The starting design was a 64-residue minibinder set against a phage tail terminator family protein from Eubacteriales. All structures and outcomes described here came from computation, and none reflects a measured affinity.

Target sequence: MNTMIDVIRAVSGLVEQVFGAPPTTKDITEGFNRPCTYVQPTLMQTSLEGGLRHDSYSIEIIRFGPRTRDGWLGLLEAQASLAETLENPIPIGSTFFLYPEEVDFDLRRNEMTLITSFDVDIFQIRPETDVTKEFMEELTIRKD

Starting binder sequence: QIILKIKPGMSINEIGEKMRELAKISPDVELEIKKDLSREEIVELLNRAPPSIRKQLIEYWKKQ

Modelled complex:
């Protein structure tokens, strides 16, 4: 399982469900046409305890609505839809779930922008690498 | 307080579903683990578990 790609795919599916189109893949700084949605995942923390890897991601969903009266209503409706949707886990396949935490909404009327952010957590086994095991065995032999 | 007993005959899917169902009812679901869980199974459970239950699975992992 590729953790980051699986997270992006799950959130992209949610974006398509709410907005009727997948997030754009263009760099936001290259200019964009409204309406569009960006998904920006950020790995905030990684910890490793006894071979258990725990990754915490911050997810931002940035929606640029049309600069129209209906565009503002659309952002209000999207905020309500996202709030309801994010109360439930986001499935990845049939066996893996992202549980959004710290859900935050920043709705900016003068920019016709809705920024939705939340945290998710992923767990993986990080096996001892064969390289690490070989290095430690080599050190033991030398000390003997 | 609700106790979820994880018994040897339960599949990972069954355990995951029960964790989700019980967490909707109570923030204080306690696990009673009666099944020998492999490291892979514990991680599968961690990635299915609501945040309120994850701490117990992490503690179980540390004792393995």
């Amino acid at each position: 399982m590729n953790t980051m790609i699986d997270v992006i795919r799950a959130v992209s599916g949610l974006v398509e469900q709410v907005f009727g189109a997948p997030p754009t893949t263009k760099d936001i700084t290259e200019g964009f046409n409204r309406p569009c949605t960006y998904v920006q995942p950020t790995l905030m923390q990684t910890s490793l305890e006894g071979g258990l890897r725990h990754d915490s991601y911050s997810i931002e969903i940035i929606r640029f609505g049309p600069r129209t009266r209906d565009g503002w209503l659309g952002l209000l409706e999207a905020q309500a839809s996202l709030a309801e949707t994010l109360e439930n886990p986001i499935p990845i396949g049939s066996t893996f779930f992202l549980y959004p935490e710290e859900v935050d909404f920043d709705l900016r009327r003068n920019e016709m922008t809705l920024i939705t952010s939340f945290d998710v957590d992923i767990f993986q086994i990080r096996p001892e690498t064969d390289v690490t095991k070989e290095f430690m065995e080599e050190l033991t032999i030398r000390k003997d | 307080q609700i106790i979820l007993k994880i018994k040897p005959g339960m599949s990972i899917n069954e355990i995951g579903e029960k964790m989700r169902e019980l967490a909707k009812i109570s923030p204080d679901v306690e696990l009673e683990i009666k099944k020998d869980l492999s490291r892979e199974e514990i991680v599968e459970l961690l990635n299915r578990a609501p945040p309120s239950i994850r701490k117990q699975l992490i503690e179980y992992w540390k004792k393995q």

The binder lay with its second and third helices across a patch of target strands and loops. From helix 2, Val43 and Leu46 covered a hydrophobic surface that included the target's Leu52, Phe123 and Ile125, while Asn47 and Arg48 made hydrogen bonds around the target's Phe97. From helix 3, Arg54 and Lys62 paired with acidic target side chains, and Trp61 rested on the target loop containing Gly50 and Gly51. Each variant was made from, and compared with, the best design so far, called the baseline.

The first variant, Trp61Ile, was predicted to come out far behind the baseline. Tryptophan had hydrogen-bonded to the backbone of the target's Glu49 and Gly50 and spread across Gly50, Gly51, Leu52 and Ile125. Isoleucine reached only Leu52, and contacts elsewhere shifted. Glycines leave the backbone exposed, so this loop probably suited a broad, flat ring better than a short, branched side chain.

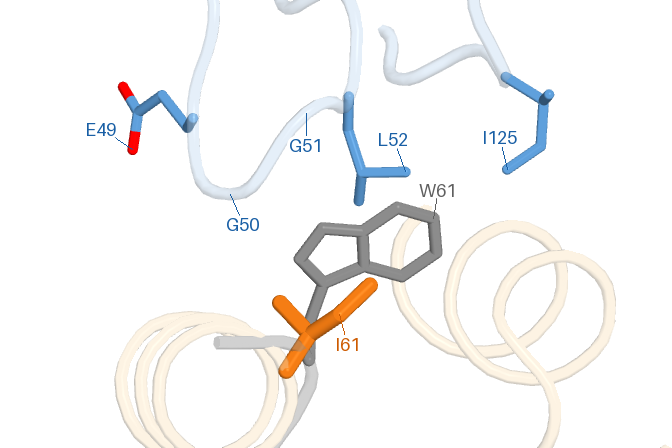
Trp61Ile is shown with the old side chain in gray, the new one in orange, and target residues Glu49, Gly50, Gly51, Leu52 and Ile125 in blue. Each close-up shows one of several predicted models, with close polar atoms joined by dashes; the text counts only contacts that most of the models share.

In simulations of the complex, the Arg54Asn variant was predicted to bind less favorably than the baseline. Arginine had formed salt bridges with the target's Glu101 and Asp121 while leaning on Phe123. Asparagine kept only the Phe123 contact. It apparently offered this patch too little, although charge and size had changed together.

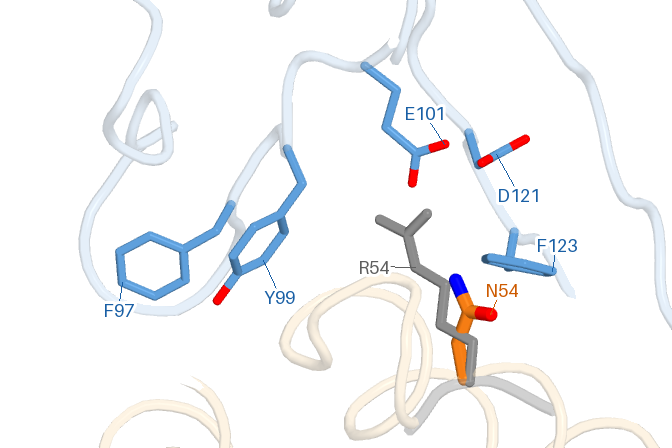
Arg54Asn is shown with target residues Phe97, Tyr99, Glu101, Asp121 and Phe123.

In terms of predicted binding, Val43Trp/Asn47Leu/Pro51Arg was severely impaired. The binder could no longer be placed reliably, so there were no new contacts to inspect. The original residues had spanned much of the site, with Val43 on the target's Phe123 to Ile125, Asn47 beside Phe96 and Phe97, and Pro51 against Tyr99 and Glu101. No single substitution could be blamed.

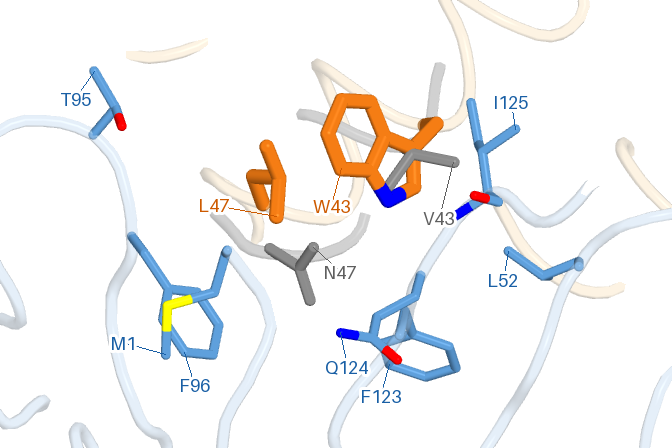
Val43Trp and Asn47Leu are shown among target residues including Phe96, Phe123, Gln124 and Ile125.

With Asn47Leu alone, computed binding to the target was impaired. Leucine preserved the backbone-to-backbone hydrogen bond with the target's Phe97, stayed against Phe96 and picked up Met1. However, it lost asparagine's packing against Phe123 and the hydrogen bond to that residue's backbone. Leucine is similar in size but has no side-chain amide, which suggested that the polar group mattered.

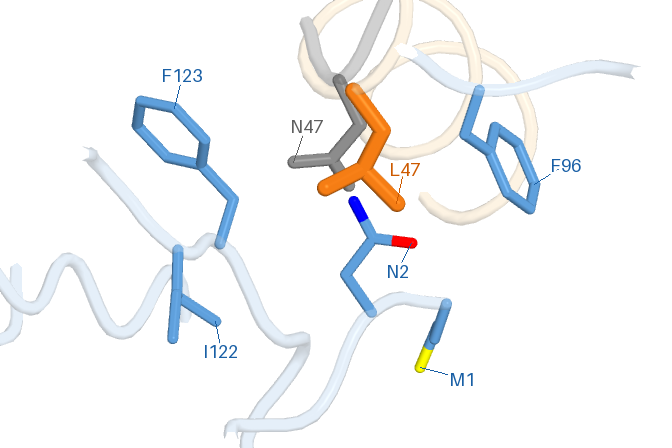
Asn47Leu is shown with target residues Met1, Asn2, Phe96, Ile122 and Phe123.

Lys62Arg was expected to come out about level with the baseline, which therefore kept its lysine. Either residue formed a salt bridge with the target's Glu49. Arginine added some packing against that glutamate, but the shared positive charge seemed to make the two interchangeable.

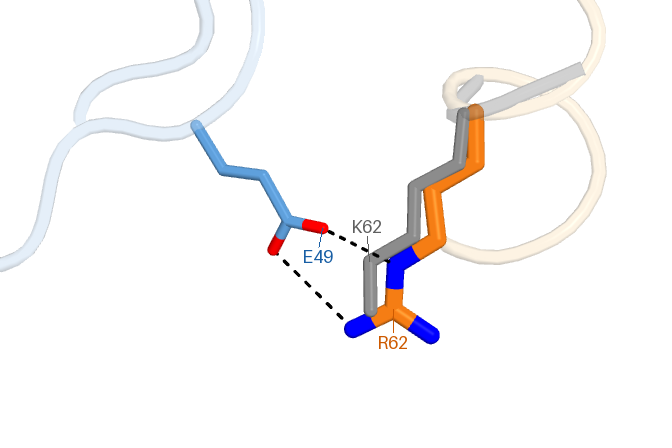
Lys62Arg is shown beside the target's Glu49.

In the modelled complex, Arg48Gln/Arg54His bound more favorably than the baseline, and both substitutions were carried forward. Gln48 gave up a hydrogen bond to the backbone of the target's Thr95 but still lay against Thr95 and Phe97, its own backbone bonded to Tyr99. His54 lost the salt bridges and rested against the target's Asp121 and Phe123.

These contacts did not explain the gain, and neither substitution was tried alone. One possibility was that compact, largely neutral side chains cost less to remove from water, a price that salt bridges do not always repay.

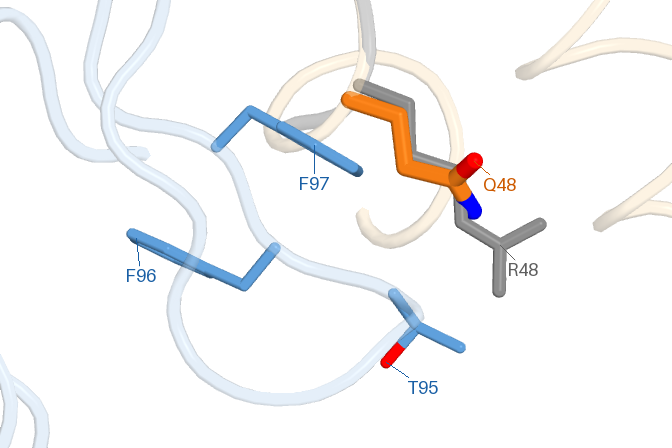
Arg48Gln is shown with target residues Thr95, Phe96 and Phe97.

Binding-wise, the Gly9Ser variant was predicted to be essentially unchanged, and it was not kept. This position lay in a binder loop, where neither glycine nor serine made lasting contact with the target.

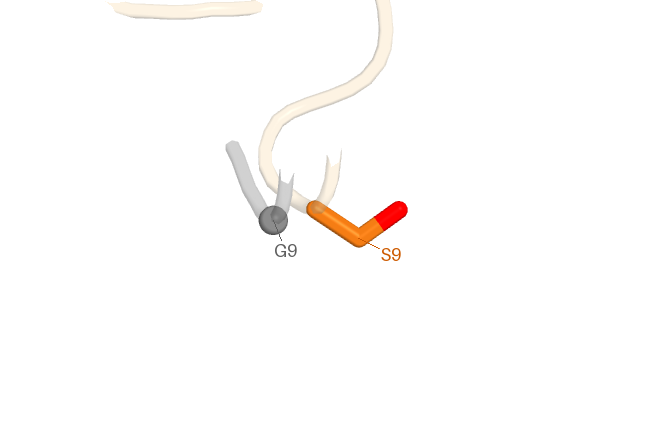
Gly9Ser is shown with no target residue near enough to draw.

Predicted binding under Leu46Lys was greatly impaired, and no dependable arrangement of the complex emerged. Leu46 had sat against the target's Leu52 and Phe123. Lysine would have brought a charge onto that hydrophobic surface, and the cost of burying it was a likely cause.

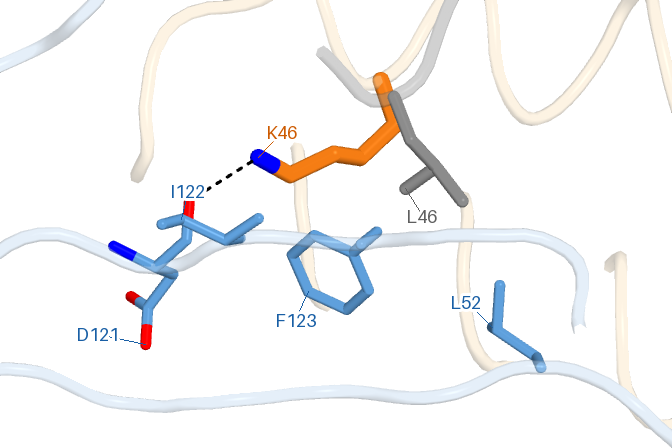
Leu46Lys is shown with target residues Leu52, Asp121, Ile122 and Phe123.

The calculations put Lys5Glu/Asn13Glu/Trp61Phe ahead of the baseline, and all three substitutions were adopted. Binder position 5, in the first strand, stayed clear of the target, while position 13, in helix 1, went from grazing the target's Thr95 to grazing Ser94. Phe61 gave up tryptophan's hydrogen bonds but covered the target's Gly51, Leu52 and Ile125, and the binder's Ile58 settled against Leu52 as well.

The smaller ring may have fitted better, although the new glutamates could also have contributed. Set beside Trp61Ile, the result suggested that an aromatic face mattered more here than hydrogen bonding.

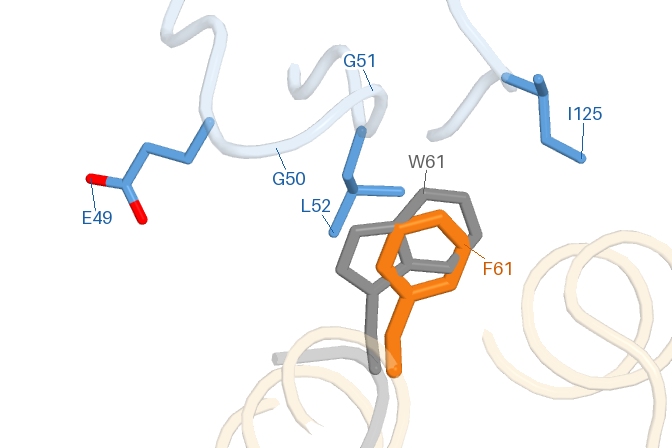
Trp61Phe is shown with target residues Glu49, Gly50, Gly51, Leu52 and Ile125.

Glu13Asp/Ile58Leu/Phe61Trp was computed to bind less favorably than the new baseline. Asp13 remained at the fringe of the site. Leu58 only brushed the target's Leu52 and Phe123, where isoleucine had fitted closely. Trp61 regained a hydrogen bond to the target's Gly50 backbone but lost Gly51 and Ile125. Looser packing along helix 3 was a plausible cause, though it could not be assigned to one substitution.

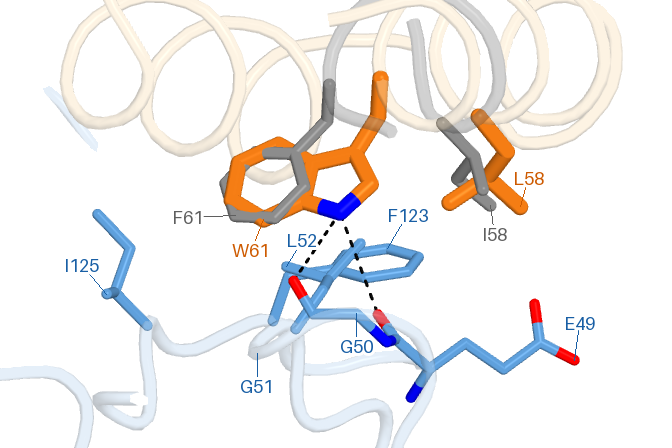
Phe61Trp and Ile58Leu are shown with target residues including Gly50, Leu52, Phe123 and Ile125.

As for computed binding, Asn47Met/Gln48Arg/His54Ile was impaired. Met47 lay against the target's Phe96, Ile122 and Phe123 but, like leucine earlier, lacked the hydrogen bond to the Phe123 backbone. Arg48 recovered its bond to the target's Thr95 while losing Phe97 and Tyr99, and Ile54 kept the target's Phe123 but not Asp121. Although the effects were entangled, they fitted the idea that hydrophobic contact could not replace Asn47's amide.

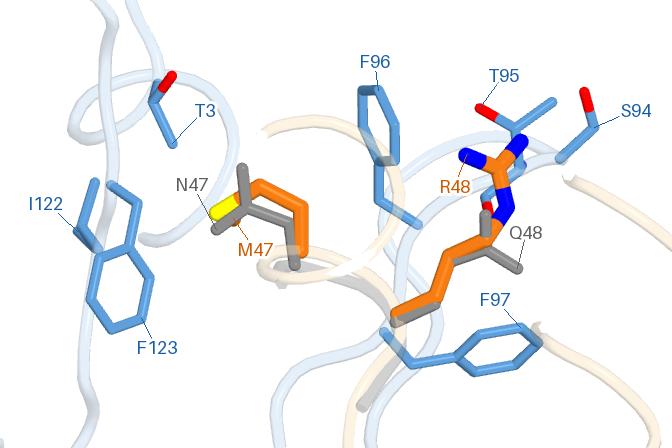
Asn47Met and Gln48Arg are shown with target residues including Thr95, Phe96, Phe97, Ile122 and Phe123.

Under Gly16Ala, modelled binding to the target improved, and the substitution joined the baseline. Neither residue made steady contact with the target, and the binder's His54 lost its contact with the target's Asp121, so the interface offered no clear explanation. Alanine favors a helix more than flexible glycine does, and it may have steadied helix 1.

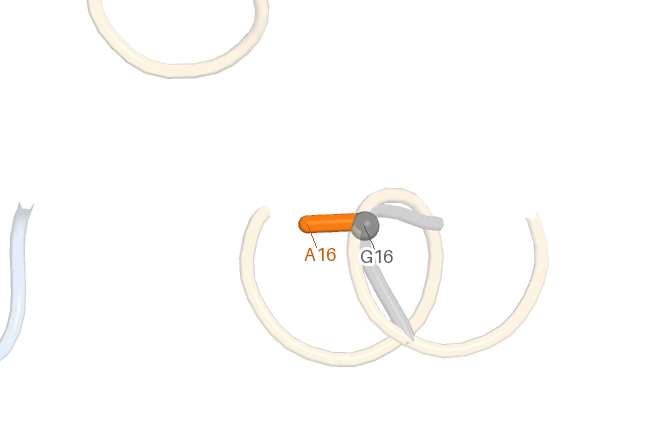
Gly16Ala is shown with no target residue within drawing distance.

Val43Phe/Gln48Met/Pro50Val was predicted to fall far behind the baseline, with no trustworthy placement on the target. Phenylalanine might have crowded the target's Phe123 to Ile125, where valine had fitted. Replacing Pro50 might have loosened the binder loop that met the target's Tyr99, while methionine removed an amide beside Thr95 and Phe97. Without a reliable structure, these remained conjectures.

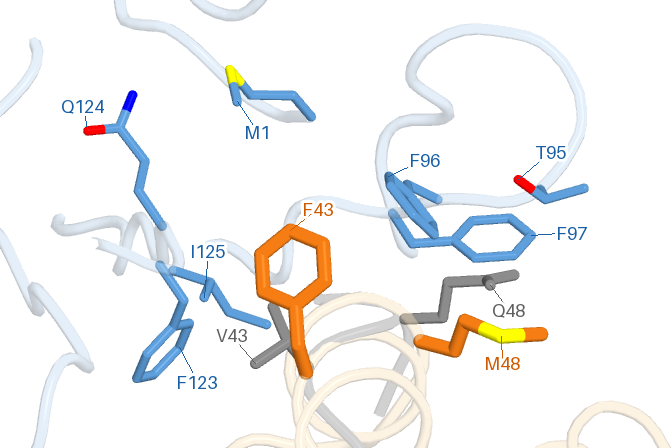
Val43Phe and Gln48Met are shown with target residues including Thr95, Phe97, Phe123 and Ile125.

In the simulated complex, Pro27Gly was predicted to bind about as favorably as the baseline, and proline was retained. This binder loop position had no persistent target contact before or after, and any added flexibility seemed to matter little.

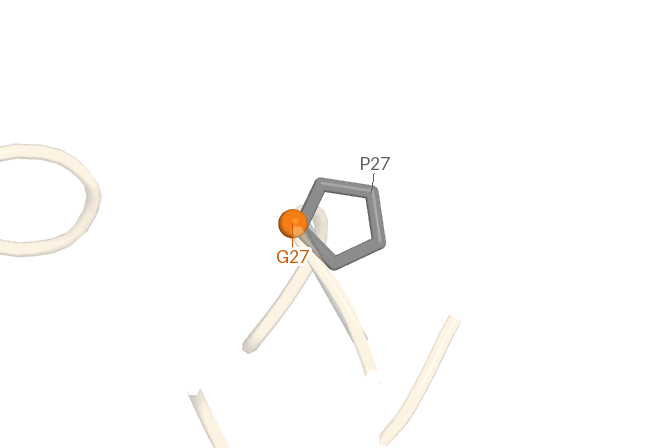
Pro27Gly is shown without target residues, none being close enough to draw.

Binding-wise, Leu46Glu/Gln48Met was predicted to be impaired. Met48 reproduced glutamine's contacts with the target's Thr95, Phe97 and Tyr99, whereas Glu46 kept the target's Phe123 but lost Leu52. Methionine could not be cleared, but this result and Leu46Lys together suggested that the hydrophobic patch tolerated neither sign of charge well.

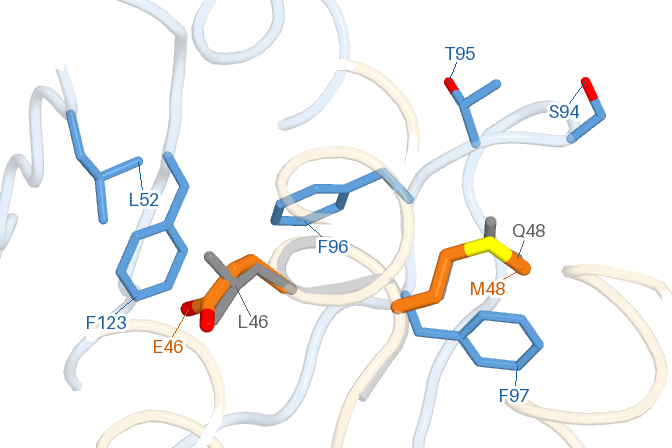
Gln48Met and Leu46Glu are shown with target residues including Leu52, Thr95, Phe97 and Phe123.

Computed binding under Gln48Arg/His54Arg/Phe61Trp, which restored three starting residues, was greatly impaired. Salt bridges to the target's Glu101 and Asp121 returned, as did hydrogen bonds to the backbone of Thr95 and Gly50. However, position 48 lost the target's Phe97 and Tyr99, and position 61 lost Ile125. The binder's Asn47 also lost its backbone bond to Phe97, and Ile58 came away from the target's Leu52. The larger side chains appeared to gain their polar contacts at the expense of the surrounding fit.

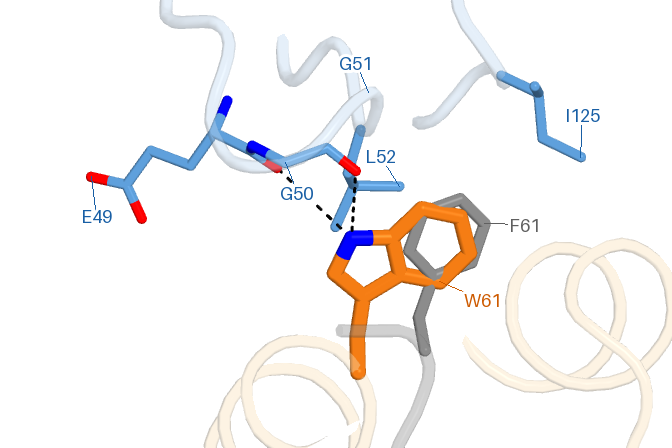
Phe61Trp is shown with target residues Glu49, Gly50, Gly51, Leu52 and Ile125.

Val43Trp/Asn47Leu was expected to trail the baseline by a wide margin. Trp43 retained valine's contacts with the target's Phe123, Gln124 and Ile125 and even hydrogen-bonded to the Phe123 backbone, while Leu47 again lost its hold on that residue. The drop exceeded that for Asn47Leu alone, hinting that bulk at position 43 added a penalty, though the baselines differed.

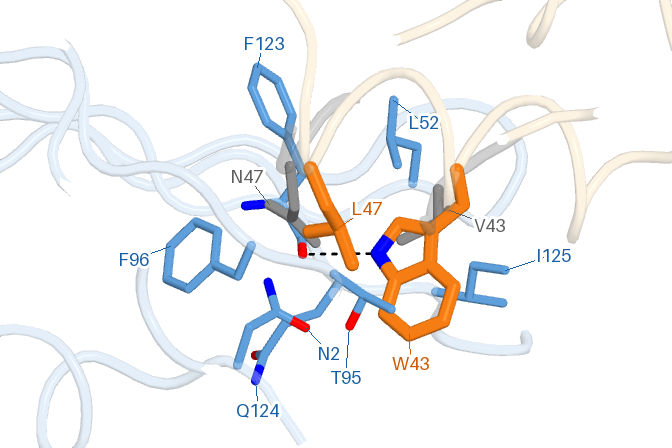
Asn47Leu and Val43Trp are shown with target residues including Phe96, Phe123, Gln124 and Ile125.

In simulations, Glu44Asp/Ala49Val/Phe61Val was predicted to bind less favorably than the baseline. Binder positions 44 and 49 only skimmed the target's Thr95 and Tyr99, respectively, before and after. Val61 reached the target's Gly50 and Leu52 but lost Gly51 and Ile125. The binder's Leu46 and Ile58 also slipped off Leu52 as Val43 moved onto it. The rearrangement resembled that under Trp61Ile and pointed to the missing ring, without isolating it.

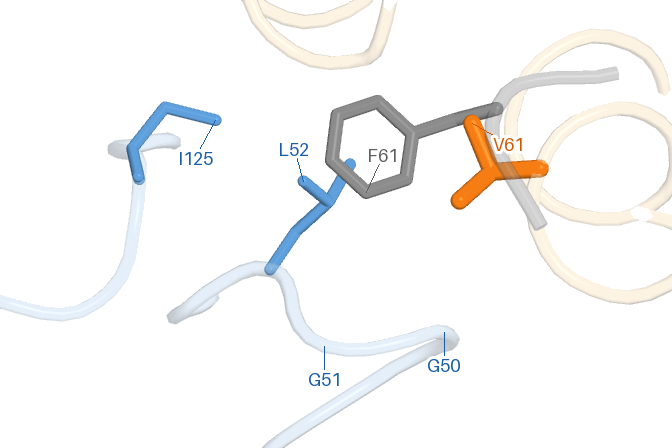
Phe61Val is shown with target residues Gly50, Gly51, Leu52 and Ile125.

The best design overall carried Lys5Glu/Asn13Glu/Gly16Ala/Arg48Gln/Arg54His/Trp61Phe. It was predicted to bind far more favorably than the starting design, and its interface was modelled with confidence.

Final binder sequence: QIILEIKPGMSIEEIAEKMRELAKISPDVELEIKKDLSREEIVELLNQAPPSIHKQLIEYFKKQ

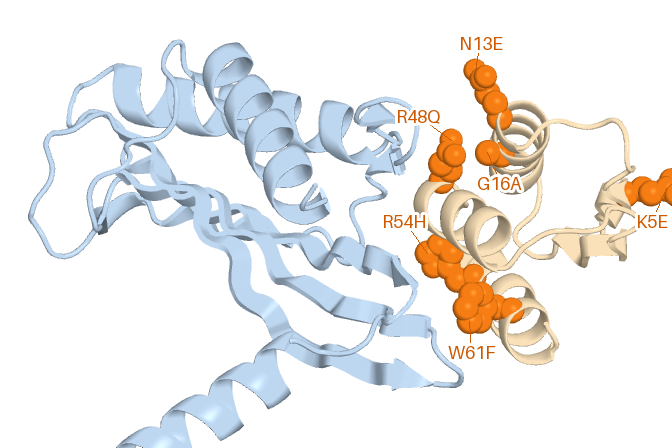
The whole final complex is shown with the target in pale blue, the binder in pale orange, and the side chains that differ from the start as orange spheres.

Taken together, the predictions favored a binder that closely covered the target's Leu52, Phe123 and Ile125. That meant a small hydrophobic side chain at binder position 43, leucine at 46, isoleucine at 58 and an aromatic ring at 61, with phenylalanine in the best designs. They also favored asparagine at 47, hydrogen-bonded to the target backbone at Phe97 and Phe123. Glutamine at 48 with histidine at 54 did better than a pair of arginines, and alanine did better than glycine at 16, away from the interface.

Around this core, either lysine or arginine at binder position 62 served to pair with the target's Glu49. The binder's Arg20, Pro50 and Pro51 met the target's Tyr99, while Arg39 and Glu40 reached the target's Gly50 and Ile125, respectively, though none of these binder residues was varied alone. The predictions disfavored variants with a charge at 46, a bulky ring at 43, a hydrophobic replacement at 47, asparagine at 54 or a small branched residue at 61. Extra salt bridges and hydrogen bonds were not rewarded when they came with a poorer fit against the target's backbone and hydrophobic patch.